# A minibinder for the exodeoxyribonuclease 7 small subunit

The target is the exodeoxyribonuclease 7 small subunit from Chloroflexota.

Target sequence: MSENELGALSFEEIMDELEKSVSDLENGKLPLSKASEVYEKGMKLAEEASKRLSDTEIKITDIKKAFEEKIEISSQSENDLDI

Starting binder: SLKYRGFLLFLLLIVSRQAEREKNPKAKKLMKEIVDILFDAIKKDDPSKFEDVVEAIYSRLSKIYKIDPGLQDFIDKVKEIIDFYIEDVKNN

Predicted structure:
């Protein structure tokens, strides 16, 4: 992905593209050369996401809260809090 | 640094997605511990702590394997990303 294409993406779009790169690694029967390409693409996306965190008002604590909520919701049943 | 924080974000996504899917509460708890380690490392942004961070992650991955060896593919992906980062740093 070129620098011009990365510059056009929002933080959320960059994270979506990074998640796709992760999915490619999860399917994981790639030749070494392809695995290296997926890593390099993923690292470019991750570095751009990191730049957006440094340059914007996005706080690490807000991102942490969002990740923790997704992890907790996915496996917990919603119960009555009483009894 | 951008490269170090980027690497940590990449790992965070991998581990977070697995924790989201994980049904075994003991394995899920260990994955959540790795998520906490990664967030703390992202916040500190201190590449000199890289080896300490990786050791803490590997300790949890070892325990995860003992709980569920079927998670070997997940564990391998985490290790592979760490190995690629190490090689990337050496070549720059």
């Amino acid at each position: 992905m070129s620098e011009n294409e990365l510059g056009a993406l929002s933080f959320e779009e960059i994270m979506d593209e990074l998640e796709k790169s992760v999915s490619d690694l999860e399917n994981g029967k790639l030749p070494l050369s392809k695995a290296s390409e997926v890593y390099e693409k993923g690292m470019k996306l991750a570095e751009e996401a990191s730049k957006r965190l440094s340059d914007t008002e996005i706080k690490i604590t807000d991102i942490k809260k969002a990740f923790e909520e997704k992890i907790e919701i996915s496996s917990q049943s919603e119960n009555d809090l009483d009894i | 640094s951008l490269k170090y924080r980027g690497f940590l974000l990449f790992l965070l996504l991998i581990v977070s997605r697995q924790a989201e899917r994980e049904k075994n509460p003991k394995a899920k708890k260990l994955m959540k511990e790795i998520v906490d380690i990664l967030f703390d490392a992202i916040k500190k942004d201190d590449p000199s702590k890289f080896e300490d961070v990786v050791e803490a992650i590997y300790s949890r991955l070892s325990k995860i394997y003992k709980i569920d060896p079927g998670l070997q593919d997940f564990i391998d992906k985490v290790k592979e990303i760490i190995d690629f980062y190490i090689e990337d740093v050496k070549n720059n």

All structures and outcomes here come from computed predictions of the interface, not from measurements of binding.

Mutant 1. Binder Ile14, which touches target Val22, changes to Val. With Val in place, the binder is predicted to match the starting design, which remains the current lead. The shorter side chain still reaches Val22, so the extra carbon of Ile probably adds little.

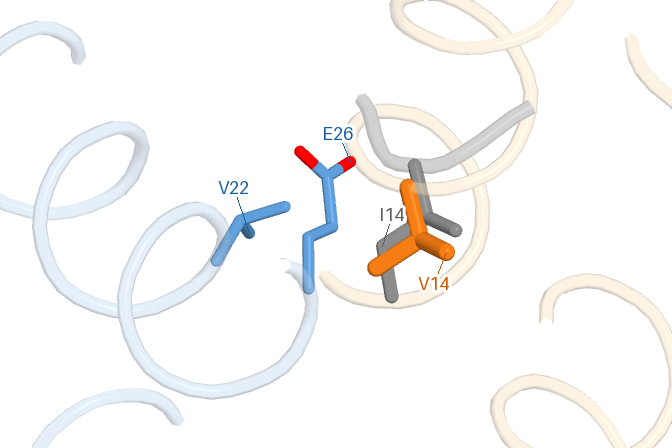
Ile14 to Val, with the old side chain gray, the new one orange, and target Val22 and Glu26 blue. Only one of the repeated predictions is pictured each time, with dashes for its possible hydrogen bonds; some don't hold up in repeat predictions, and the text doesn't count them.

Mutant 2. The changes are Gly6 to Ile and Val35 to Lys. Gly6 grazes target Met43, Ala46, Glu47 and Ser50, and Val35 grazes target Ile71. If we introduce both, we see looser predicted binding. No reliable complex emerges. Ile may crowd the target helix, or Lys may suit a hydrophobic site poorly.

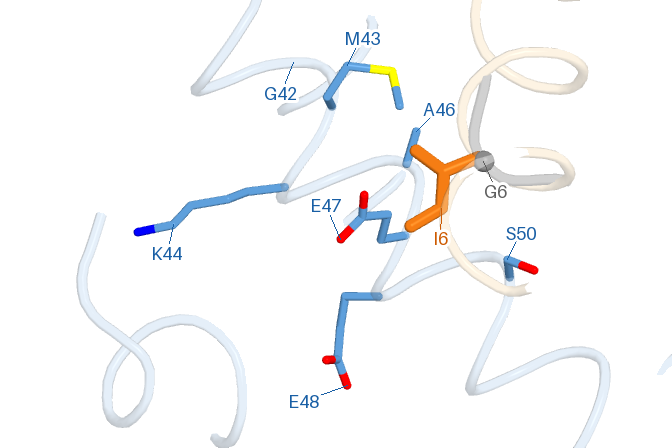
Gly6 to Ile, overlaid on the earlier pose near target Met43, Ala46, Glu47 and Ser50.

Mutant 3. Gly6 to Leu accompanies Phe39 to Leu, removing a helix 2 ring that rests against target Ile60, Ile63, Lys64 and Phe67. The prediction: a worse binder. Its placement is uncertain. Bulk at position 6 is again a suspect, but so is the lost aromatic surface.

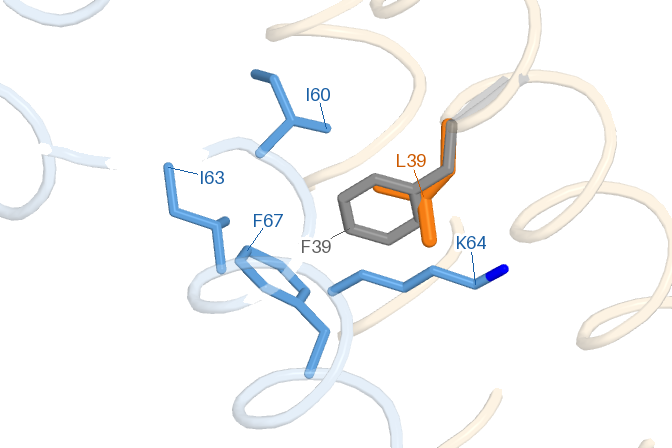
Phe39 to Leu, overlaid on the earlier pose near target Ile60, Ile63, Lys64 and Phe67.

Mutant 4. Phe7 to Leu alters a helix 1 residue lying against target Met43. The modelled complex binds more tightly, and this mutant becomes the current lead. Leu keeps the contact and may fit the flexible methionine better, although no new interaction explains the gain.

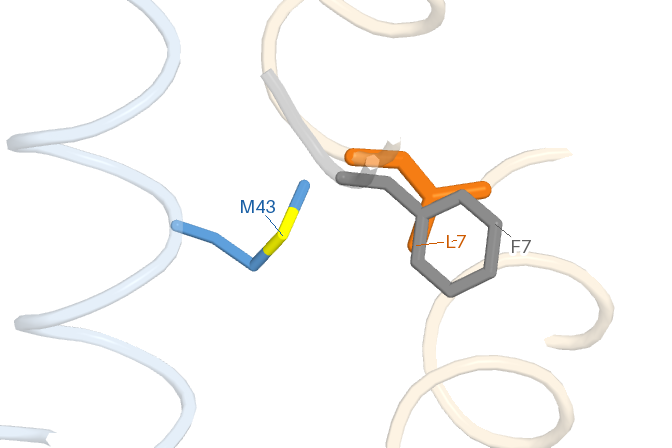
Phe7 to Leu beside target Met43.

Mutant 5. Glu20 to Val removes a charge lying against target Lys70 and Ile71. With Val in place, the binder is predicted to underperform the current lead. Val keeps both contacts and adds a backbone hydrogen bond to target Ser74. Elsewhere, binder Lys32 loses its salt bridge to target Glu72, which may contribute to the decline.

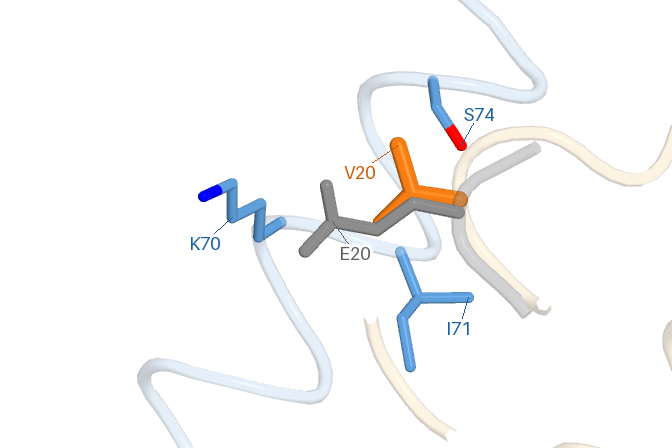
Glu20 to Val beside target Lys70, Ile71 and Ser74.

Mutant 6. Arg5 to Met replaces a residue early in helix 1 that touches target Leu53. If we introduce it, predicted binding loosens. The model finds no dependable arrangement, so contacts cannot explain why. This position may prefer a polar side chain.

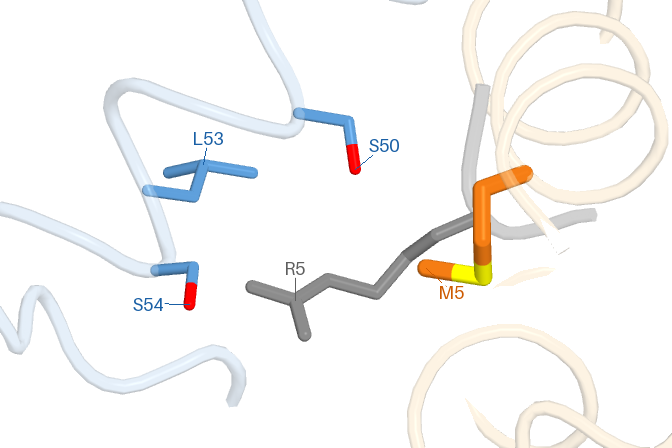
Arg5 to Met near target Ser50, Leu53 and Ser54.

Mutant 7. Arg5 to Met is paired with Lys77 to Ile. Lys77, in helix 4, touches target Leu25 and hydrogen-bonds to its backbone. The computed result: a worse binder. Placement is again unresolved, and since Met5 alone is unfavorable, we learn little about Ile77.

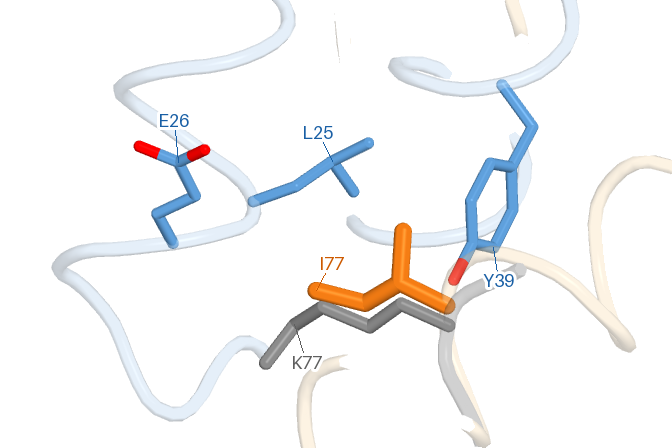
Lys77 to Ile near target Leu25, Glu26 and Tyr39.

Mutant 8. Ala19 to Gln lengthens a small helix 1 side chain that sits against target Ile71. The complex is predicted to bind far less tightly than that of the current lead. No trustworthy pose results, perhaps because a long polar group fits badly in a close hydrophobic contact.

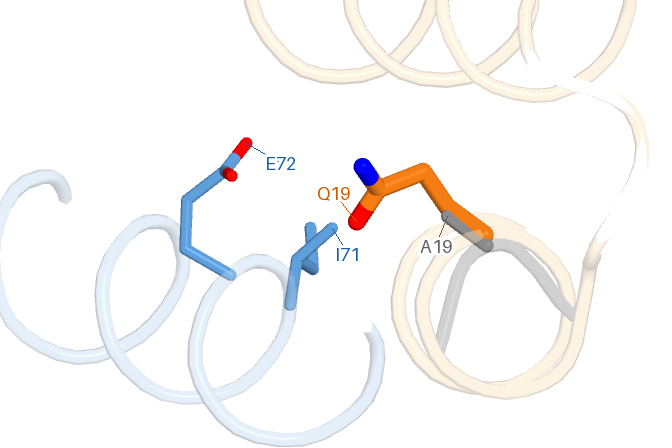
Ala19 to Gln, overlaid on the earlier pose near target Ile71 and Glu72.

Mutant 9. Ala19 to Phe offers target Ile71 an aromatic ring instead of a methyl group. With Phe in place, the binder is predicted to fall far short of the current lead. Its position is again uncertain. Polar and nonpolar replacements both fare poorly, suggesting that size is the problem.

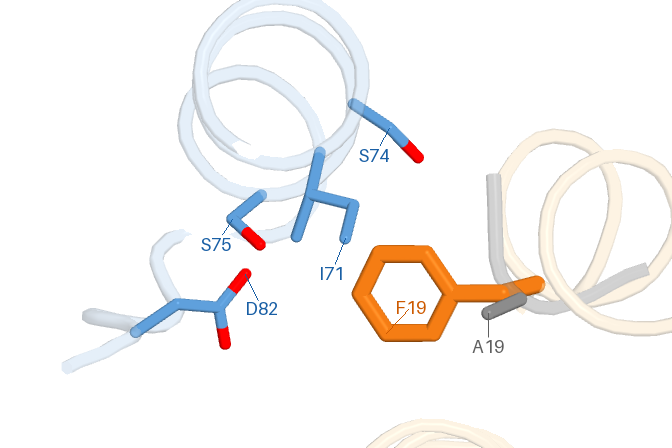
Ala19 to Phe near target Ile71, Ser74 and Ser75.

Mutant 10. Arg5 to Gln, Leu13 to Val and Glu20 to Val all lie in helix 1. Arg5 touches target Leu53; Leu13 meets target Met15, Leu18, Val22 and Phe67; Glu20 meets target Lys70 and Ile71. If we introduce all three, we see tighter predicted binding, and this becomes the current lead. Gln5 only brushes target Ser50, Val13 nestles against target Leu18, Glu19 and Val22, and Val20 repeats its contacts from mutant 5. Because Val20 alone is unfavorable, the gain presumably depends on one or both of its companions.

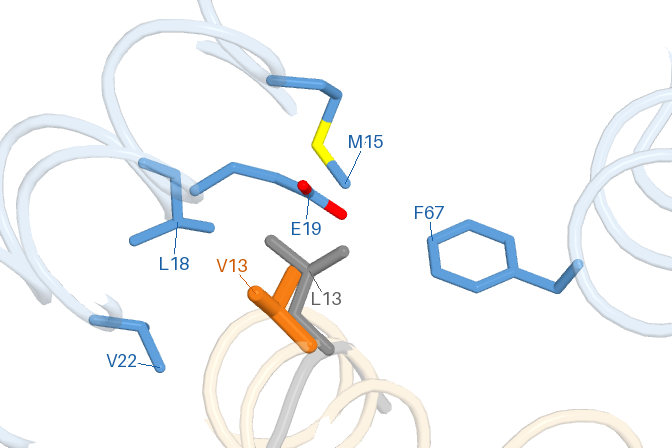
Leu13 to Val among target Met15, Leu18, Glu19, Val22 and Phe67.

Mutant 11. The changes are Gln5 to Ser, Phe10 to Trp and Lys28 to Arg. Gln5 lies near target Ser50, and Phe10 sits among target Leu18, Val22, Tyr39, Gly42 and Met43. Lys28 touches target Ile71 and hydrogen-bonds to Ser74 and Ser75. The prediction: a far worse binder. Ser5 gains a hydrogen bond to Ser50, but Trp10 loses Val22, Arg28 loses Ser75, and the binder shifts. The larger ring may force this movement, though its effect is not isolated.

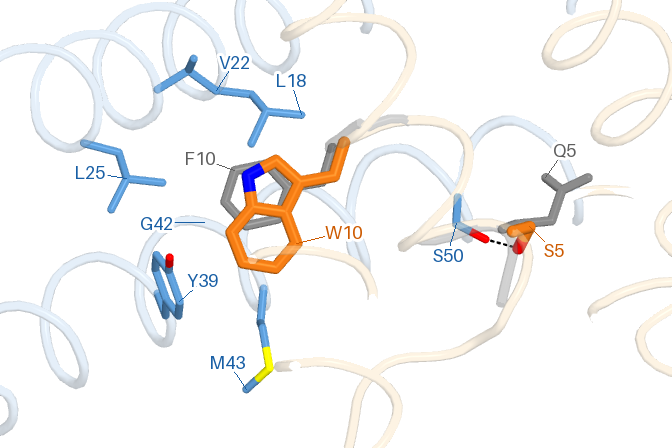
Phe10 to Trp and Gln5 to Ser, with target Leu18, Val22, Tyr39, Met43 and Ser50.

Mutant 12. Lys3 to Leu, Lys23 to His and Asp88 to Met come together. Lys3 touches target Glu47, loop residue Lys23 grazes target Glu78, and Asp88 hydrogen-bonds to target Tyr39. The modelled complex binds less tightly than that of the current lead. His23 hydrogen-bonds to Glu78 and Met88 reaches target Met43, but these gains apparently do not repay a fainter Glu47 contact and the loss of Asp88's hydrogen bond.

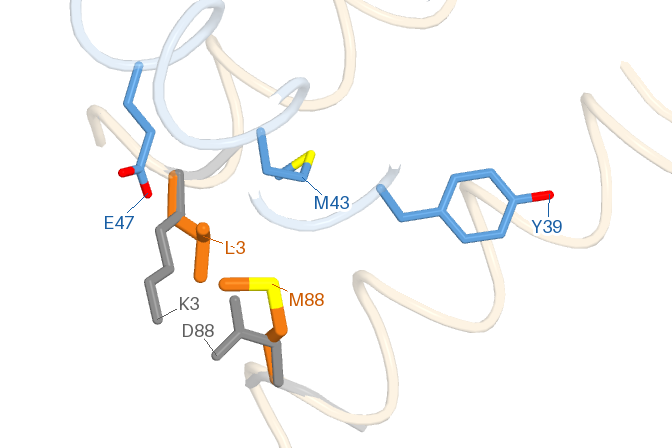
Lys3 to Leu and Asp88 to Met near target Tyr39, Met43 and Glu47.

Mutant 13. Ile14 to Val, beside target Val22, joins Arg17 to Asn and Phe39 to Met. Arg17 forms salt bridges with target Glu19 and Glu26, while Phe39 covers target Ile60, Ile63, Lys64 and Phe67. With these in place, the binder is predicted to underperform the current lead. Asn17 hydrogen-bonds to Glu19 but cannot pair charges, and Met39 misses Ile60 and Phe67. Either loss could matter, whereas Val14 alone is neutral in mutant 1.

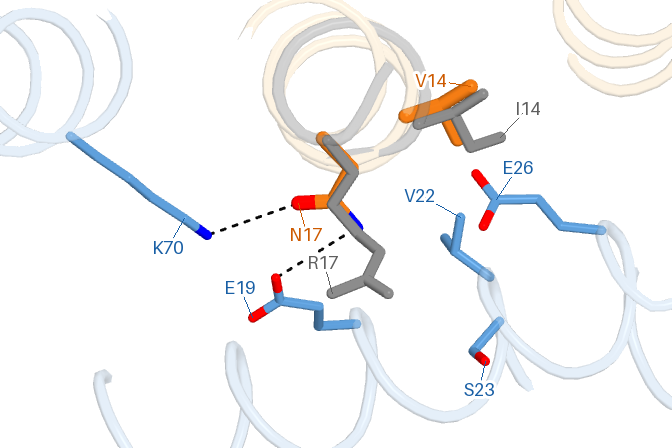
Arg17 to Asn and Ile14 to Val near target Glu19, Val22, Ser23 and Glu26.

Mutant 14. Leu7 to Lys puts a charge where the current lead lightly contacts target Met43. If we introduce it, we see far looser predicted binding. The binder cannot be placed reliably. Since Phe and Leu are both accommodated, the likely cost is a charge in hydrophobic surroundings.

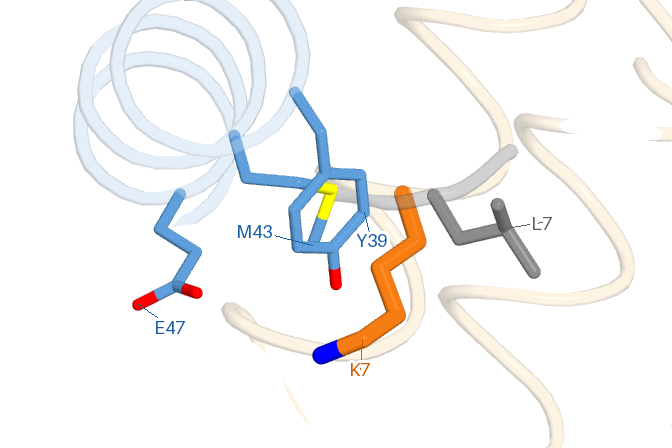
Leu7 to Lys, overlaid on the earlier pose near target Tyr39, Met43 and Glu47.

Mutant 15. The changes are Ala19 to Gly, Phe84 to Arg and Tyr85 to Leu. Ala19 meets target Ile71. Both helix 4 rings lean on target Tyr39, and Phe84 also covers target Ala35 and Ser36. The computed result: a worse binder. Gly19 scarcely reaches Ile71, Arg84 retains only Tyr39, and Leu85 makes no lasting contact. Thinner hydrophobic packing is a plausible cause.

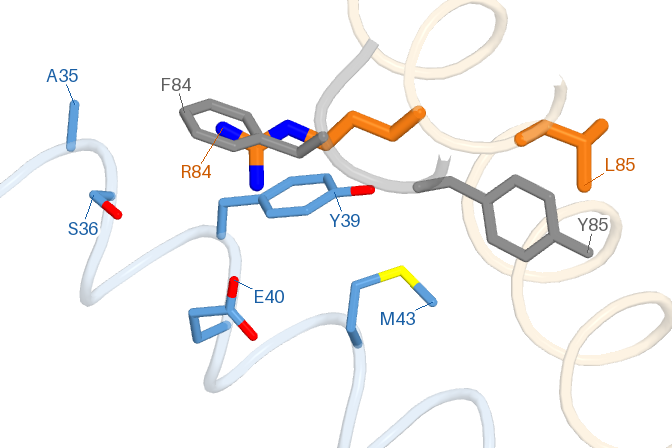
Phe84 to Arg and Tyr85 to Leu near target Ala35, Ser36 and Tyr39.

Mutant 16. Ala19 to Ile, Phe84 to Val and Tyr85 to Leu alter the same contacts with target Ile71 and the Tyr39 patch. The complex is predicted to bind far less tightly than that of the current lead. Ile19 still meets Ile71, Val84 keeps only Tyr39, and Leu85 disengages. Binder Val20 and Lys28 lose their hydrogen bonds to target Ser74, so bulk at position 19 may compound the loss of the rings.

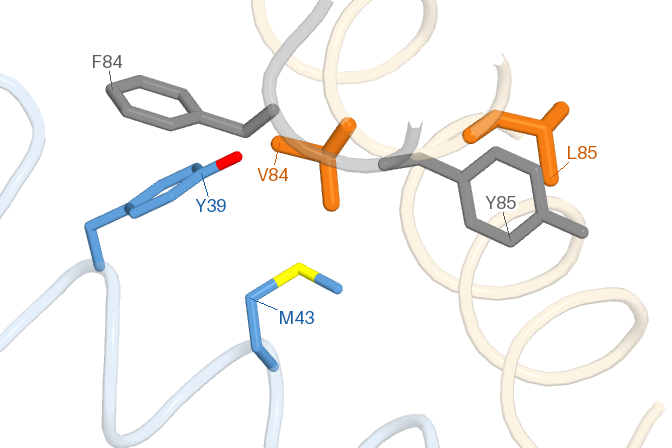
Phe84 to Val and Tyr85 to Leu near target Tyr39 and Met43, with the old binder overlaid on the new pose.

Mutant 17. Glu80 to Met replaces a helix 4 carboxylate that only skims target Ala35. With Met in place, the binder is predicted to outbind the current lead by a wide margin, and replaces it. Met80 settles against Ala35, probably giving that nonpolar surface a partner without the cost of stripping water from a charge.

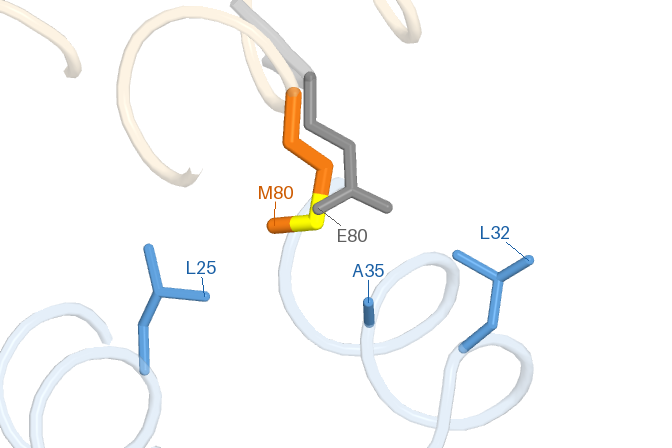
Glu80 to Met near target Leu25, Leu32 and Ala35.

Mutant 18. Leu12 to Ala accompanies Lys77 to Ile. Leu12 touches target Phe67, while Lys77 hydrogen-bonds to the backbone of target Leu25 and Glu26. If we introduce both, predicted binding tightens, and both are kept. Ala12 hardly reaches Phe67, and Ile77 lies against Leu25 and Glu26. Binder Leu9 trades target Ser50 and Leu53 for Met15, and binder Phe10 gains Leu25. The helices may seat more snugly, but neither change can take sole credit.

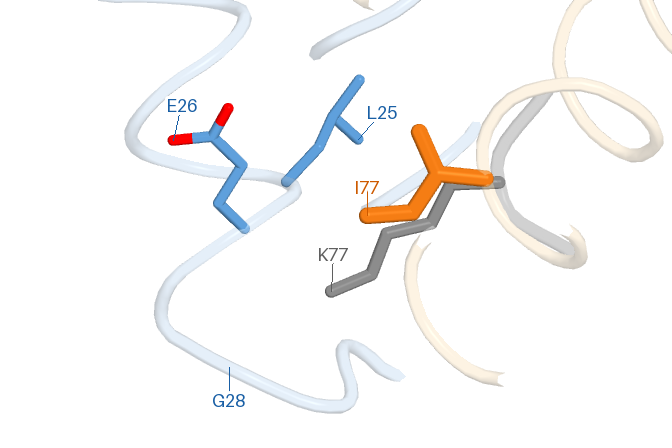
Lys77 to Ile beside target Leu25, Glu26 and Gly28.

Mutant 18 is the best design overall and is predicted to bind far better than the start. It carries Arg5 to Gln, Phe7 to Leu, Leu12 to Ala, Leu13 to Val, Glu20 to Val, Lys77 to Ile and Glu80 to Met.

Final binder: SLKYQGLLLFLAVIVSRQAVREKNPKAKKLMKEIVDILFDAIKKDDPSKFEDVVEAIYSRLSKIYKIDPGLQDFIDIVKMIIDFYIEDVKNN

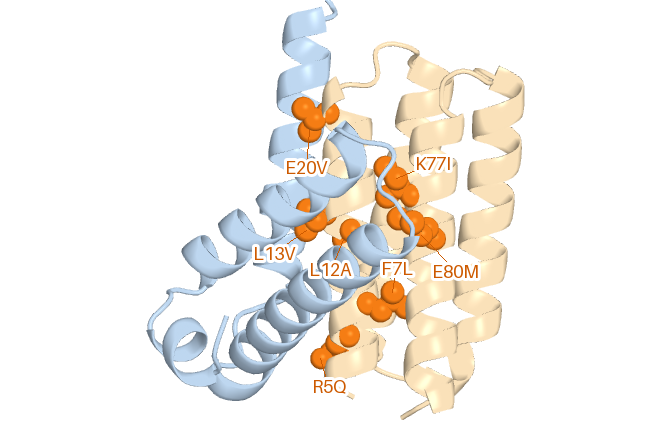
The final complex, with the target pale blue, the binder pale orange, and side chains that differ from the start as orange spheres.

The predictions favor a closely fitted hydrophobic face on the binder. In helix 1, Phe10 sits among target Leu18, Val22, Leu25, Tyr39 and Met43, flanked by aliphatic residues at binder positions 7, 13 and 14. In helix 2, Phe39 covers target Ile63 and Phe67. Helix 4 presents Ile77 to target Leu25, Met80 to target Ala35, and the rings of Phe84 and Tyr85 to target Tyr39. Polar contacts border this face: binder Arg17 pairs with target Glu19 and Glu26, Lys28 with target Ser74 and Ser75, and Asp88 with target Tyr39.

Single changes give the firmest guidance for the binder, favoring Leu7, Met80 and a small Ala19, and disfavoring Lys7, Met5 and Val20 on its own. Combined changes argue more tentatively against enlarging Gly6 or Phe10, removing the charge of Arg17, or giving up the rings at positions 39, 84 and 85.